# Reshaping a nanobody against S-adenosylmethionine decarboxylase

An aspartate sits on a helix of bacterial S-adenosylmethionine decarboxylase proenzyme, among glutamates and one turn from a leucine. This mix of acidic and greasy surface is part of the site our nanobody faces. All structures and binding outcomes here are computational predictions, not measurements.

Target sequence: MHLVIDGYGGDIAKMWDEDLVRKFLYQYPDSLDMTRITEPKVLKYEAPKNEDSGVSGFVIIAESHISIHTFPRKDYINIDIFSCRSFNHELALEDVKESFGLTEVKTWLLDRGLEWLDERQGLAEAQDQRAALEARGPGNHRA

Starting nanobody: EVQLVESGGGLVQAGGSLRLSCVASGITDGLKSMAWYRQPPGNERDWVATINSAGTNYADSVKGRFTVSRDNAKNTLYLQMNSLEPEDTATYYCWDFRYFIWGQGTLVTVSS

Predicted complex (target, then binder):
């Protein structure tokens, strides 16, 4: 399961806060029943074009990864939660919204890797997932 | 300033029950995403349960025995712990995802 989040209207001070992003990546995998296998890697990036500056971080988990990129001057954050197992994505979305103070989100929920279990079955599932993504569109998320 | 204060810990025999409370002060719009963690003696903090507007989630070790709930009129988070085992002995902390803060903890000791 891969939950992809575009977030807007977030708390700007939090989005600049490397330590807060690190705390989230350190603690949050447990609440999804995921095992963190590395320390989070987090850095503040001061881009040549100042509006692209922000905080980037990721953590490797036994099931895959969680990543965060903030763009405080664009009022934007992206967050990926990817696991080869399913997780409570509706609860995860609310925790993310509260952690960063997001007032508007666009989300995508993807099942990846399942299309390769059986050639016929995998192709049918990939087509269904693409159709579901197109029907939902930006600014839509699974409730 | 927001503060979290846990209470309801104590000594209990195995198979017993306790109800923990976490009172949040300085909040004006109710509890949002909240969690319980516990720290066994000599170990790191482990996640126990989460509650938010989308529902609840529990660690496998406590499913069916523990229930998280909240009363937004009282700004209070609860943890009902049933069928307690010696392995549940820990200091229990509440966590707020909005403010990134811990309470000071309440000690639960389960004797065999």
């Amino acid at each position: 399961m891969h939950l992809v989040i575009d977030g807007y209207g977030g708390d700007i001070a939090k989005m600049w806060d490397e330590d807060l992003v690190r705390k989230f990546l350190y603690q949050y995998p447990d609440s999804l029943d995921m095992t963190r296998i590395t320390e989070p890697k987090v850095l503040k990036y001061e881009a040549p074009k100042n509006e692209d500056s922000g905080v980037s971080g990721f953590v490797i988990i036994a099931e895959s990864h969680i990543s965060i990129h903030t763009f405080p001057r664009k009022d934007y954050i992206n967050i990926d939660i990817f696991s080869c197992r399913s997780f409570n994505h509706e609860l995860a979305l609310e925790d993310v919204k509260e952690s960063f103070g997001l007032t508007e989100v666009k989300t995508w929920l993807l099942d990846r890797g399942l299309e390769w279990l059986d050639e016929r079955q995998g192709l049918a599932e990939a087509q269904d997932q693409r159709a579901a993504l197109e029907a939902r569109g930006p600014g839509n998320h699974r409730a | 300033e927001v503060q979290l204060v846990e209470s309801g810990g104590g000594l209990v025999q195995a198979g017993g029950s306790l109800r923990l409370s976490c009172v949040a002060s300085g909040i004006t719009d109710g509890l949002k995403s909240m969690a319980w963690y516990r720290q066994p003696p000599g170990n790191e903090r482990d996640w126990v349960a989460t509650i938010n507007s989308a529902g609840t989630n529990y660690a496998d070790s406590v499913k069916g025995r523990f229930t998280v709930s909240r009363d937004n009129a009282k700004n209070t988070l609860y943890l009902q712990m049933n069928s307690l085992e010696p392995e549940d002995t820990a200091t229990y902390y509440c966590w707020d995802f909005r403010y990134f803060i811990w309470g000071q903890g309440t000690l639960v000791t389960v004797s065999s």

Numbering runs sequentially along each chain, without an antibody scheme. Each nanobody mutant is built on and compared with the baseline, the best design so far.

1. What does F100K do in the CDR3 loop, where Phe100 rests on the target's Leu20, Phe24 and Ser99? The calculation strongly disfavors it. No reliable binding arrangement emerges, probably because a charged lysine suits this hydrophobic patch poorly.

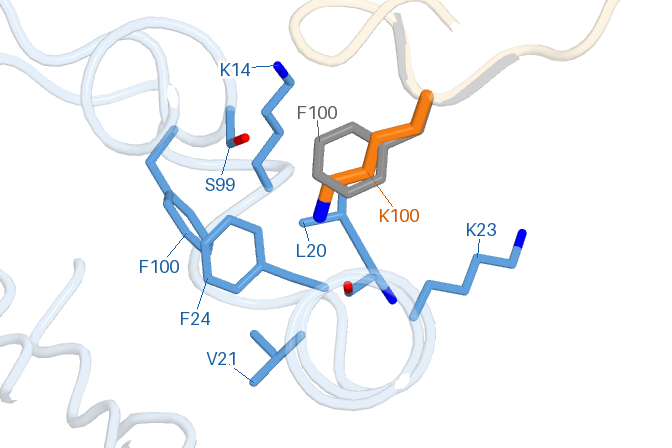
F100K overlaid on the baseline pose near target Leu20 and Phe24, with the old side chain gray, the new orange and target residues blue. In every panel, a dashed line is a polar contact in that particular model; the text follows the consensus of the predictions, so the two can differ.

2. How about N52M with T56I, in CDR2? Asn52 lies against target Leu91 and Glu94 and hydrogen-bonds to Asp95 and the Leu91 backbone, while Thr56 only grazes target Asn88 and Leu91. This mutant is expected to be a much weaker binder. The model cannot place it confidently. Methionine's inability to replace those hydrogen bonds is a plausible cause, though Ile56 may contribute.

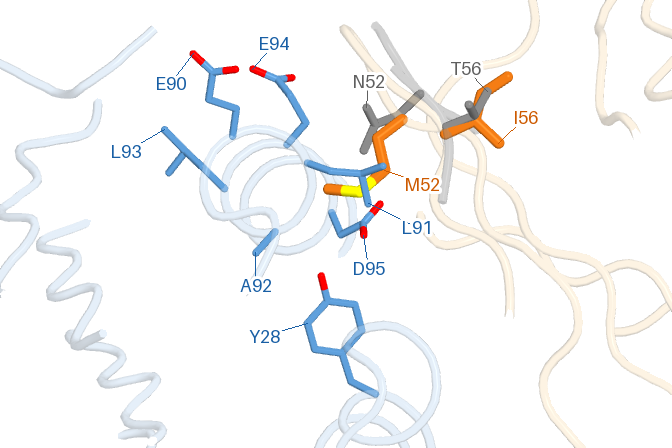
N52M and T56I overlaid on the baseline pose near target Leu91, Glu94 and Asp95.

3. What follows from K32F and N57R, given that Lys32 touches target Glu98 and Asn57 hydrogen-bonds to the target's Ser31 backbone? The predicted effect is negative. Phe32 meets target Glu94 and Glu98, while Arg57 keeps the backbone bond and leans on target Ser31, Leu32 and Leu91. The nanobody's Ser33 loses its packing, so the added bulk may displace neighbors.

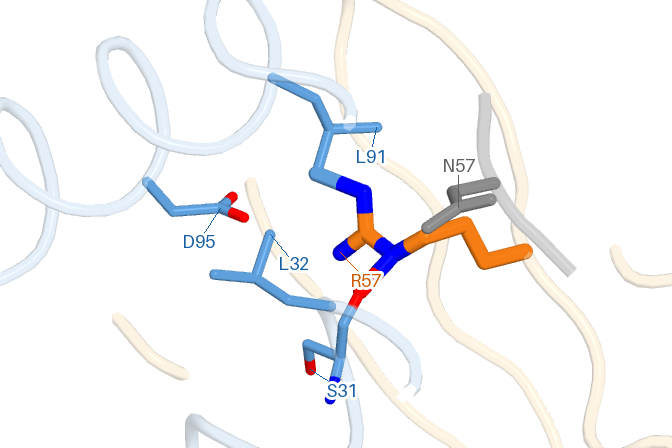
N57R beside target Ser31, Leu32 and Leu91.

4. Thr50 contacts target Leu91, and Phe97 contacts target Tyr28 and Asp95: how do T50N and F97L fare? The pair is favored by the calculation and joins the baseline. Asn50 sits against target Ser31, Leu97 adds target Phe24 to the old contacts, and the nanobody's Tyr37 gains a hydrogen bond to target Gln27. The surfaces may fit more closely, but neither mutation can be credited alone.

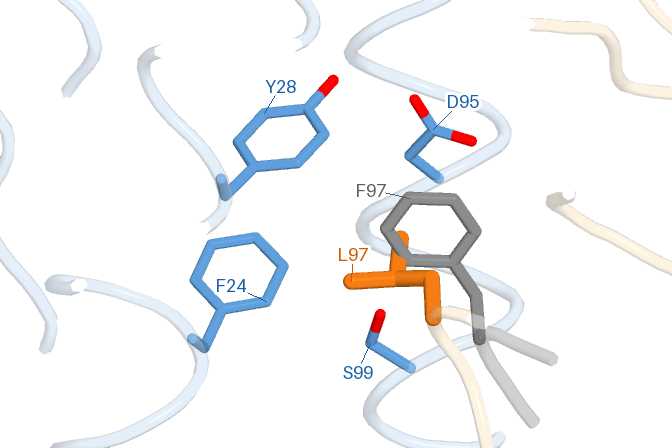
F97L among target Phe24, Tyr28 and Asp95.

5. What of K32H with A54V, where Lys32 touches target Glu98 and Ala54 now touches target Glu94? By the model, this mutant is more likely to bind, and both mutations carry forward. His32 keeps the Glu98 contact, and Val54 covers target Leu91 as well as Glu94. Extra hydrophobic contact could explain the gain, as could the histidine.

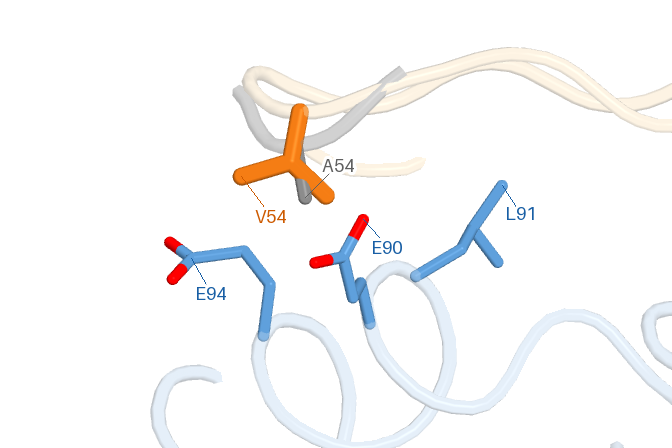
A54V beside target Glu90, Leu91 and Glu94.

6. What happens with N57S and F100L, when Asn57 bonds to the target's Ser31 backbone and Phe100 lies on target Leu20, Lys23 and Phe24? Expected binding is far weaker. Ser57 merely brushes target Leu91, and Leu100 retains only target Leu20. Both smaller side chains appear to fall short of their old partners.

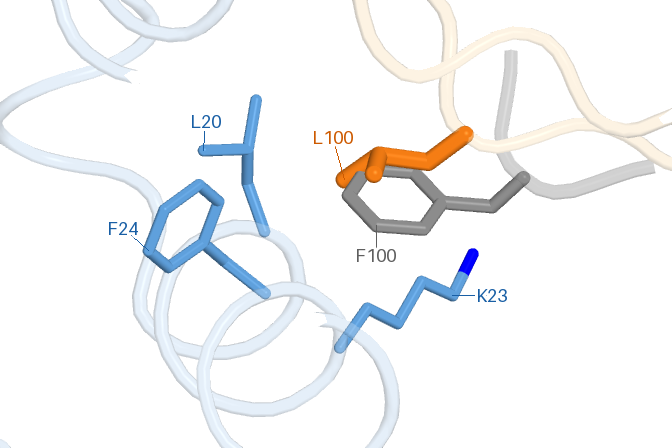
F100L beside target Leu20, Lys23 and Phe24.

7. How does N52G combine with G55M, where Asn52 bonds to target Leu91 and Asp95 and Gly55 hardly reaches that leucine? The predicted effect is strongly negative. No dependable complex is found. Glycine removes the bonding side chain at 52, and methionine may strain the loop at 55.

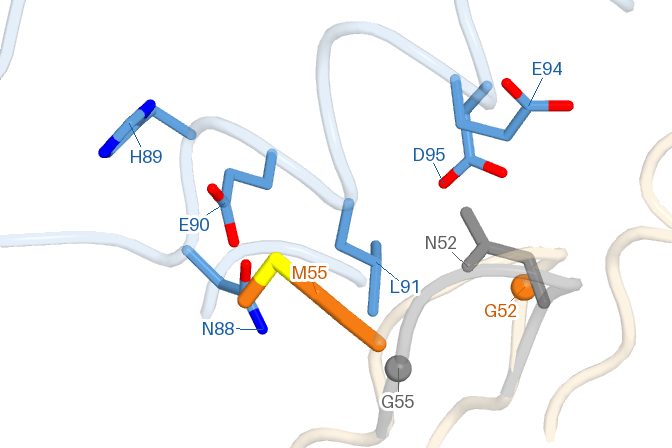
N52G and G55M overlaid on the baseline pose near target Glu90, Leu91 and Asp95.

8. What if N52F replaces that same asparagine while L97F reverts the leucine touching target Phe24, Tyr28 and Asp95? The model finds binding much less likely and settles on no clear pose. Since Phe97 is accommodated in the starting design, suspicion falls on the bulky ring at 52, which cannot make asparagine's hydrogen bonds.

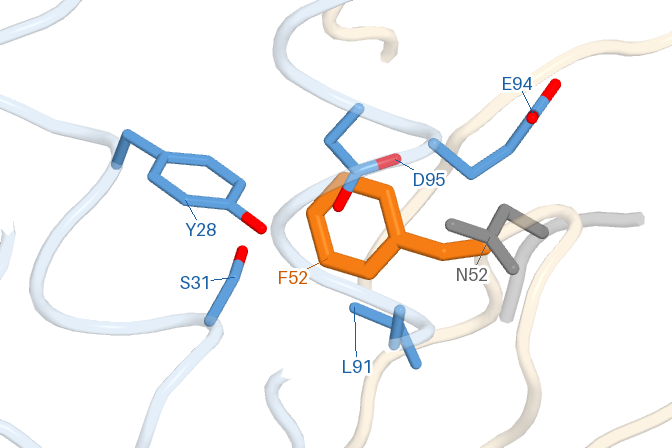
N52F overlaid on the baseline pose near target Leu91, Glu94 and Asp95.

9. Ser33 in CDR1 hydrogen-bonds to target Asp95, so what does S33H do? This mutant is expected to be a stronger binder and becomes the baseline. His33 keeps the bond, presses against Asp95 and also bonds to target Ser31, while the nanobody's Asn57 gains a bond to target Asn88. The ring's reach and its two nitrogens probably help by bridging neighboring helices.

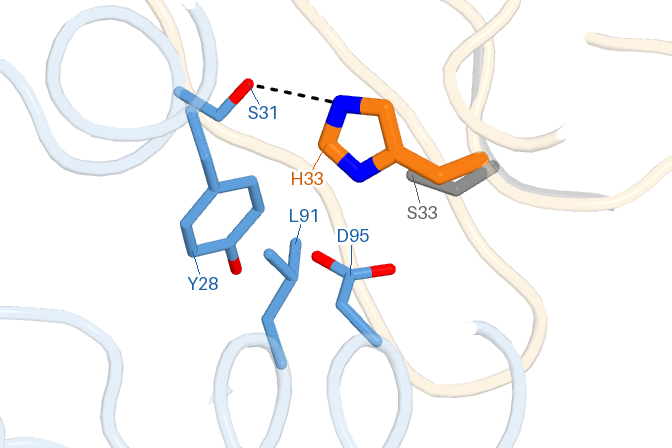
S33H among target Tyr28, Ser31, Leu91 and Asp95.

10. What about H33S with F100I, where His33 links target Ser31 and Asp95 and Phe100 touches target Lys23 and Phe24? The pair is heavily disfavored by the calculation. Ser33 keeps only the Asp95 bond, and Ile100 meets target Leu20 and Lys23 but misses Phe24. Undoing the histidine's gain likely explains part of the drop, and lost aromatic contact may add to it.

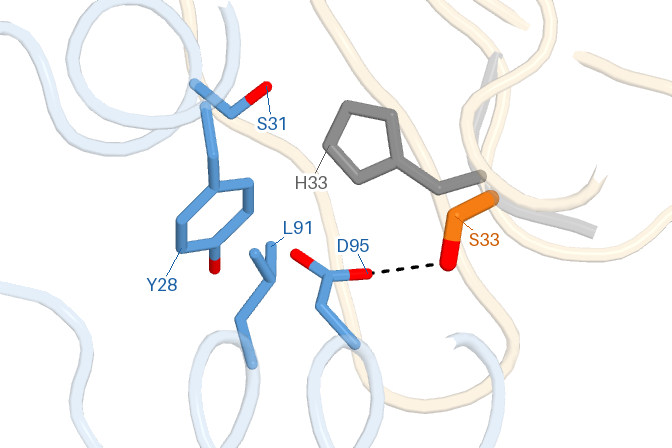
H33S among target Tyr28, Ser31, Leu91 and Asp95.

11. How does G55R fare, replacing a glycine that only skims target Leu91? It is expected to be a weaker binder. Arg55 contacts target Asn88, Glu90 and Leu91 and forms a salt bridge with Glu90, but the nanobody's Val54 loses Leu91 and its Asn57 loses the Asn88 bond. The new contacts may not repay the disturbance to the loop.

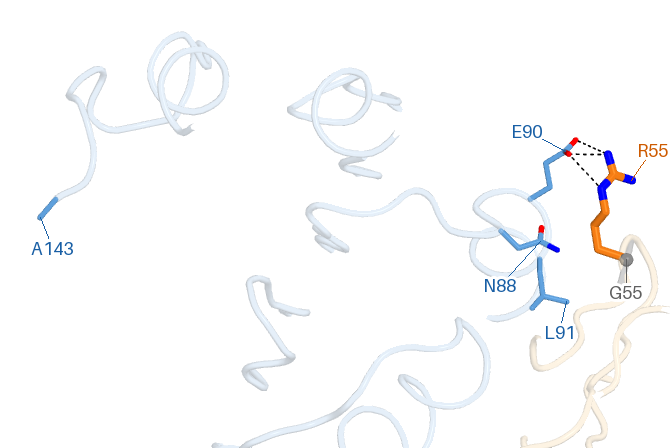
G55R beside target Asn88, Glu90 and Leu91.

12. And G55M at that glycine, together with N57I, where Asn57 bonds to target Ser31 and Asn88? Binding is far less likely, by the model, and the mutant's placement is uncertain. Isoleucine's side chain cannot hydrogen-bond, and losing glycine's flexibility may compound the problem.

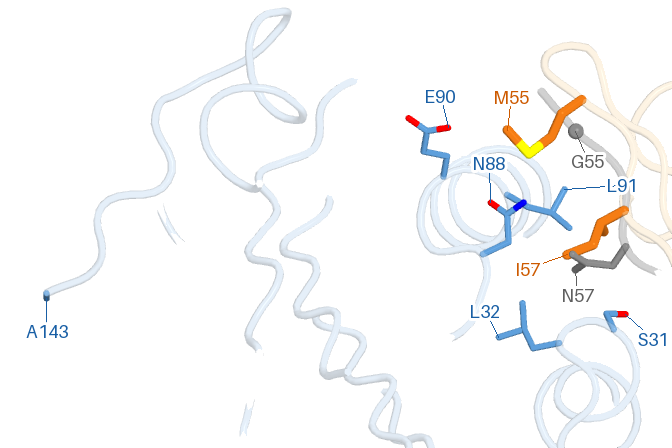
N57I and G55M near target Ser31, Asn88 and Leu91.

13. What comes of N50D and N52D, when Asn50 bonds to the target's Ser31 backbone and Asn52 to target Leu91 and Asp95? The calculation disfavors them by a wide margin and yields no trustworthy pose. Aspartate has asparagine's shape but lacks its hydrogen-bond donor, and this acidic surface probably repels the added charges.

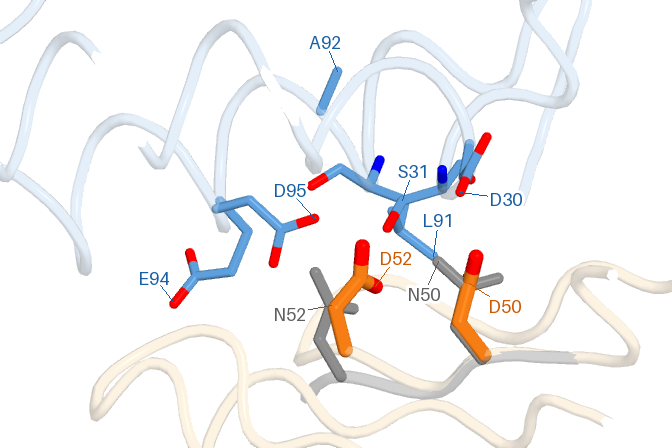
N50D and N52D overlaid on the baseline pose near target Ser31, Glu94 and Asp95.

14. What does N50S do, given that Asn50 rests on target Ser31 and bonds to its backbone? The predicted effect is about neutral, and the baseline keeps asparagine. Ser50 also hydrogen-bonds to Ser31, suggesting that either small polar residue can serve.

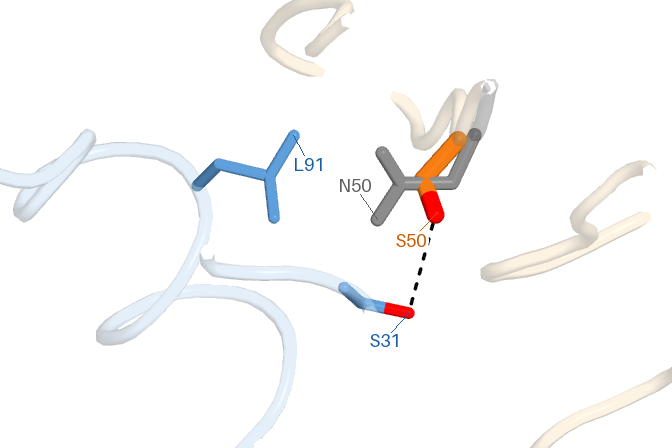
N50S beside target Ser31 and Leu91.

15. How do H33L and F100W fare, with His33 bonded to target Ser31 and Asp95 and Phe100 against target Lys23 and Phe24? A much weaker binder is expected. No convincing complex is available to show why, but leucine cannot make histidine's bonds and tryptophan may be too large.

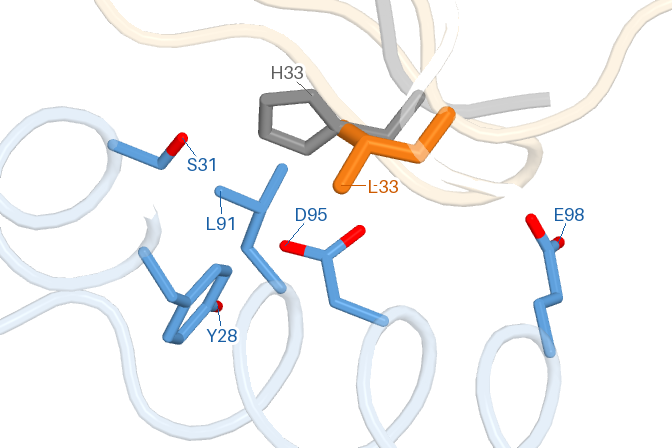
H33L near target Tyr28, Ser31 and Asp95.

The best design is mutant 9, which carries K32H, S33H, T50N, A54V and F97L. It has a confidently modelled interface and is expected to be a much stronger binder than the start.

Final sequence: EVQLVESGGGLVQAGGSLRLSCVASGITDGLHHMAWYRQPPGNERDWVANINSVGTNYADSVKGRFTVSRDNAKNTLYLQMNSLEPEDTATYYCWDLRYFIWGQGTLVTVSS

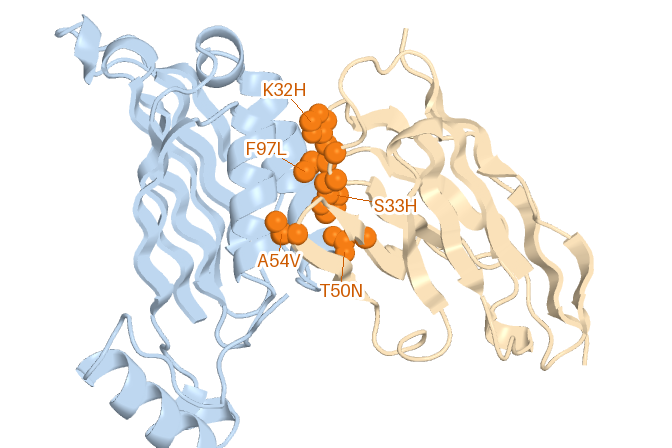
The final complex, with the target pale blue, the nanobody pale orange and side chains that differ from the start as orange spheres.

The predictions favor a binder that meets this acidic site with hydrogen-bond donors. The nanobody's His33 bridges target Ser31 and Asp95, and is the only improvement isolated by a single mutation. Its Asn52 engages target Asp95 and the Leu91 backbone, and its Asn57 links target Ser31 and Asn88. Every mutant replacing either asparagine is disfavored, although each carries a second mutation. Binder position 50 accepts asparagine or serine.

Around this polar center, the model prefers well-fitted hydrophobic groups: the binder's Phe100 and Leu97 on target Phe24, and its Val54 on target Leu91. The support for Leu97 is shared with Asn50, and that for Val54 with His32. In the binder, the predictions argue against paired acids at 50 and 52, long side chains in place of Gly55, and giving up Phe100. They also show that extra contacts, even a salt bridge, need not improve a design.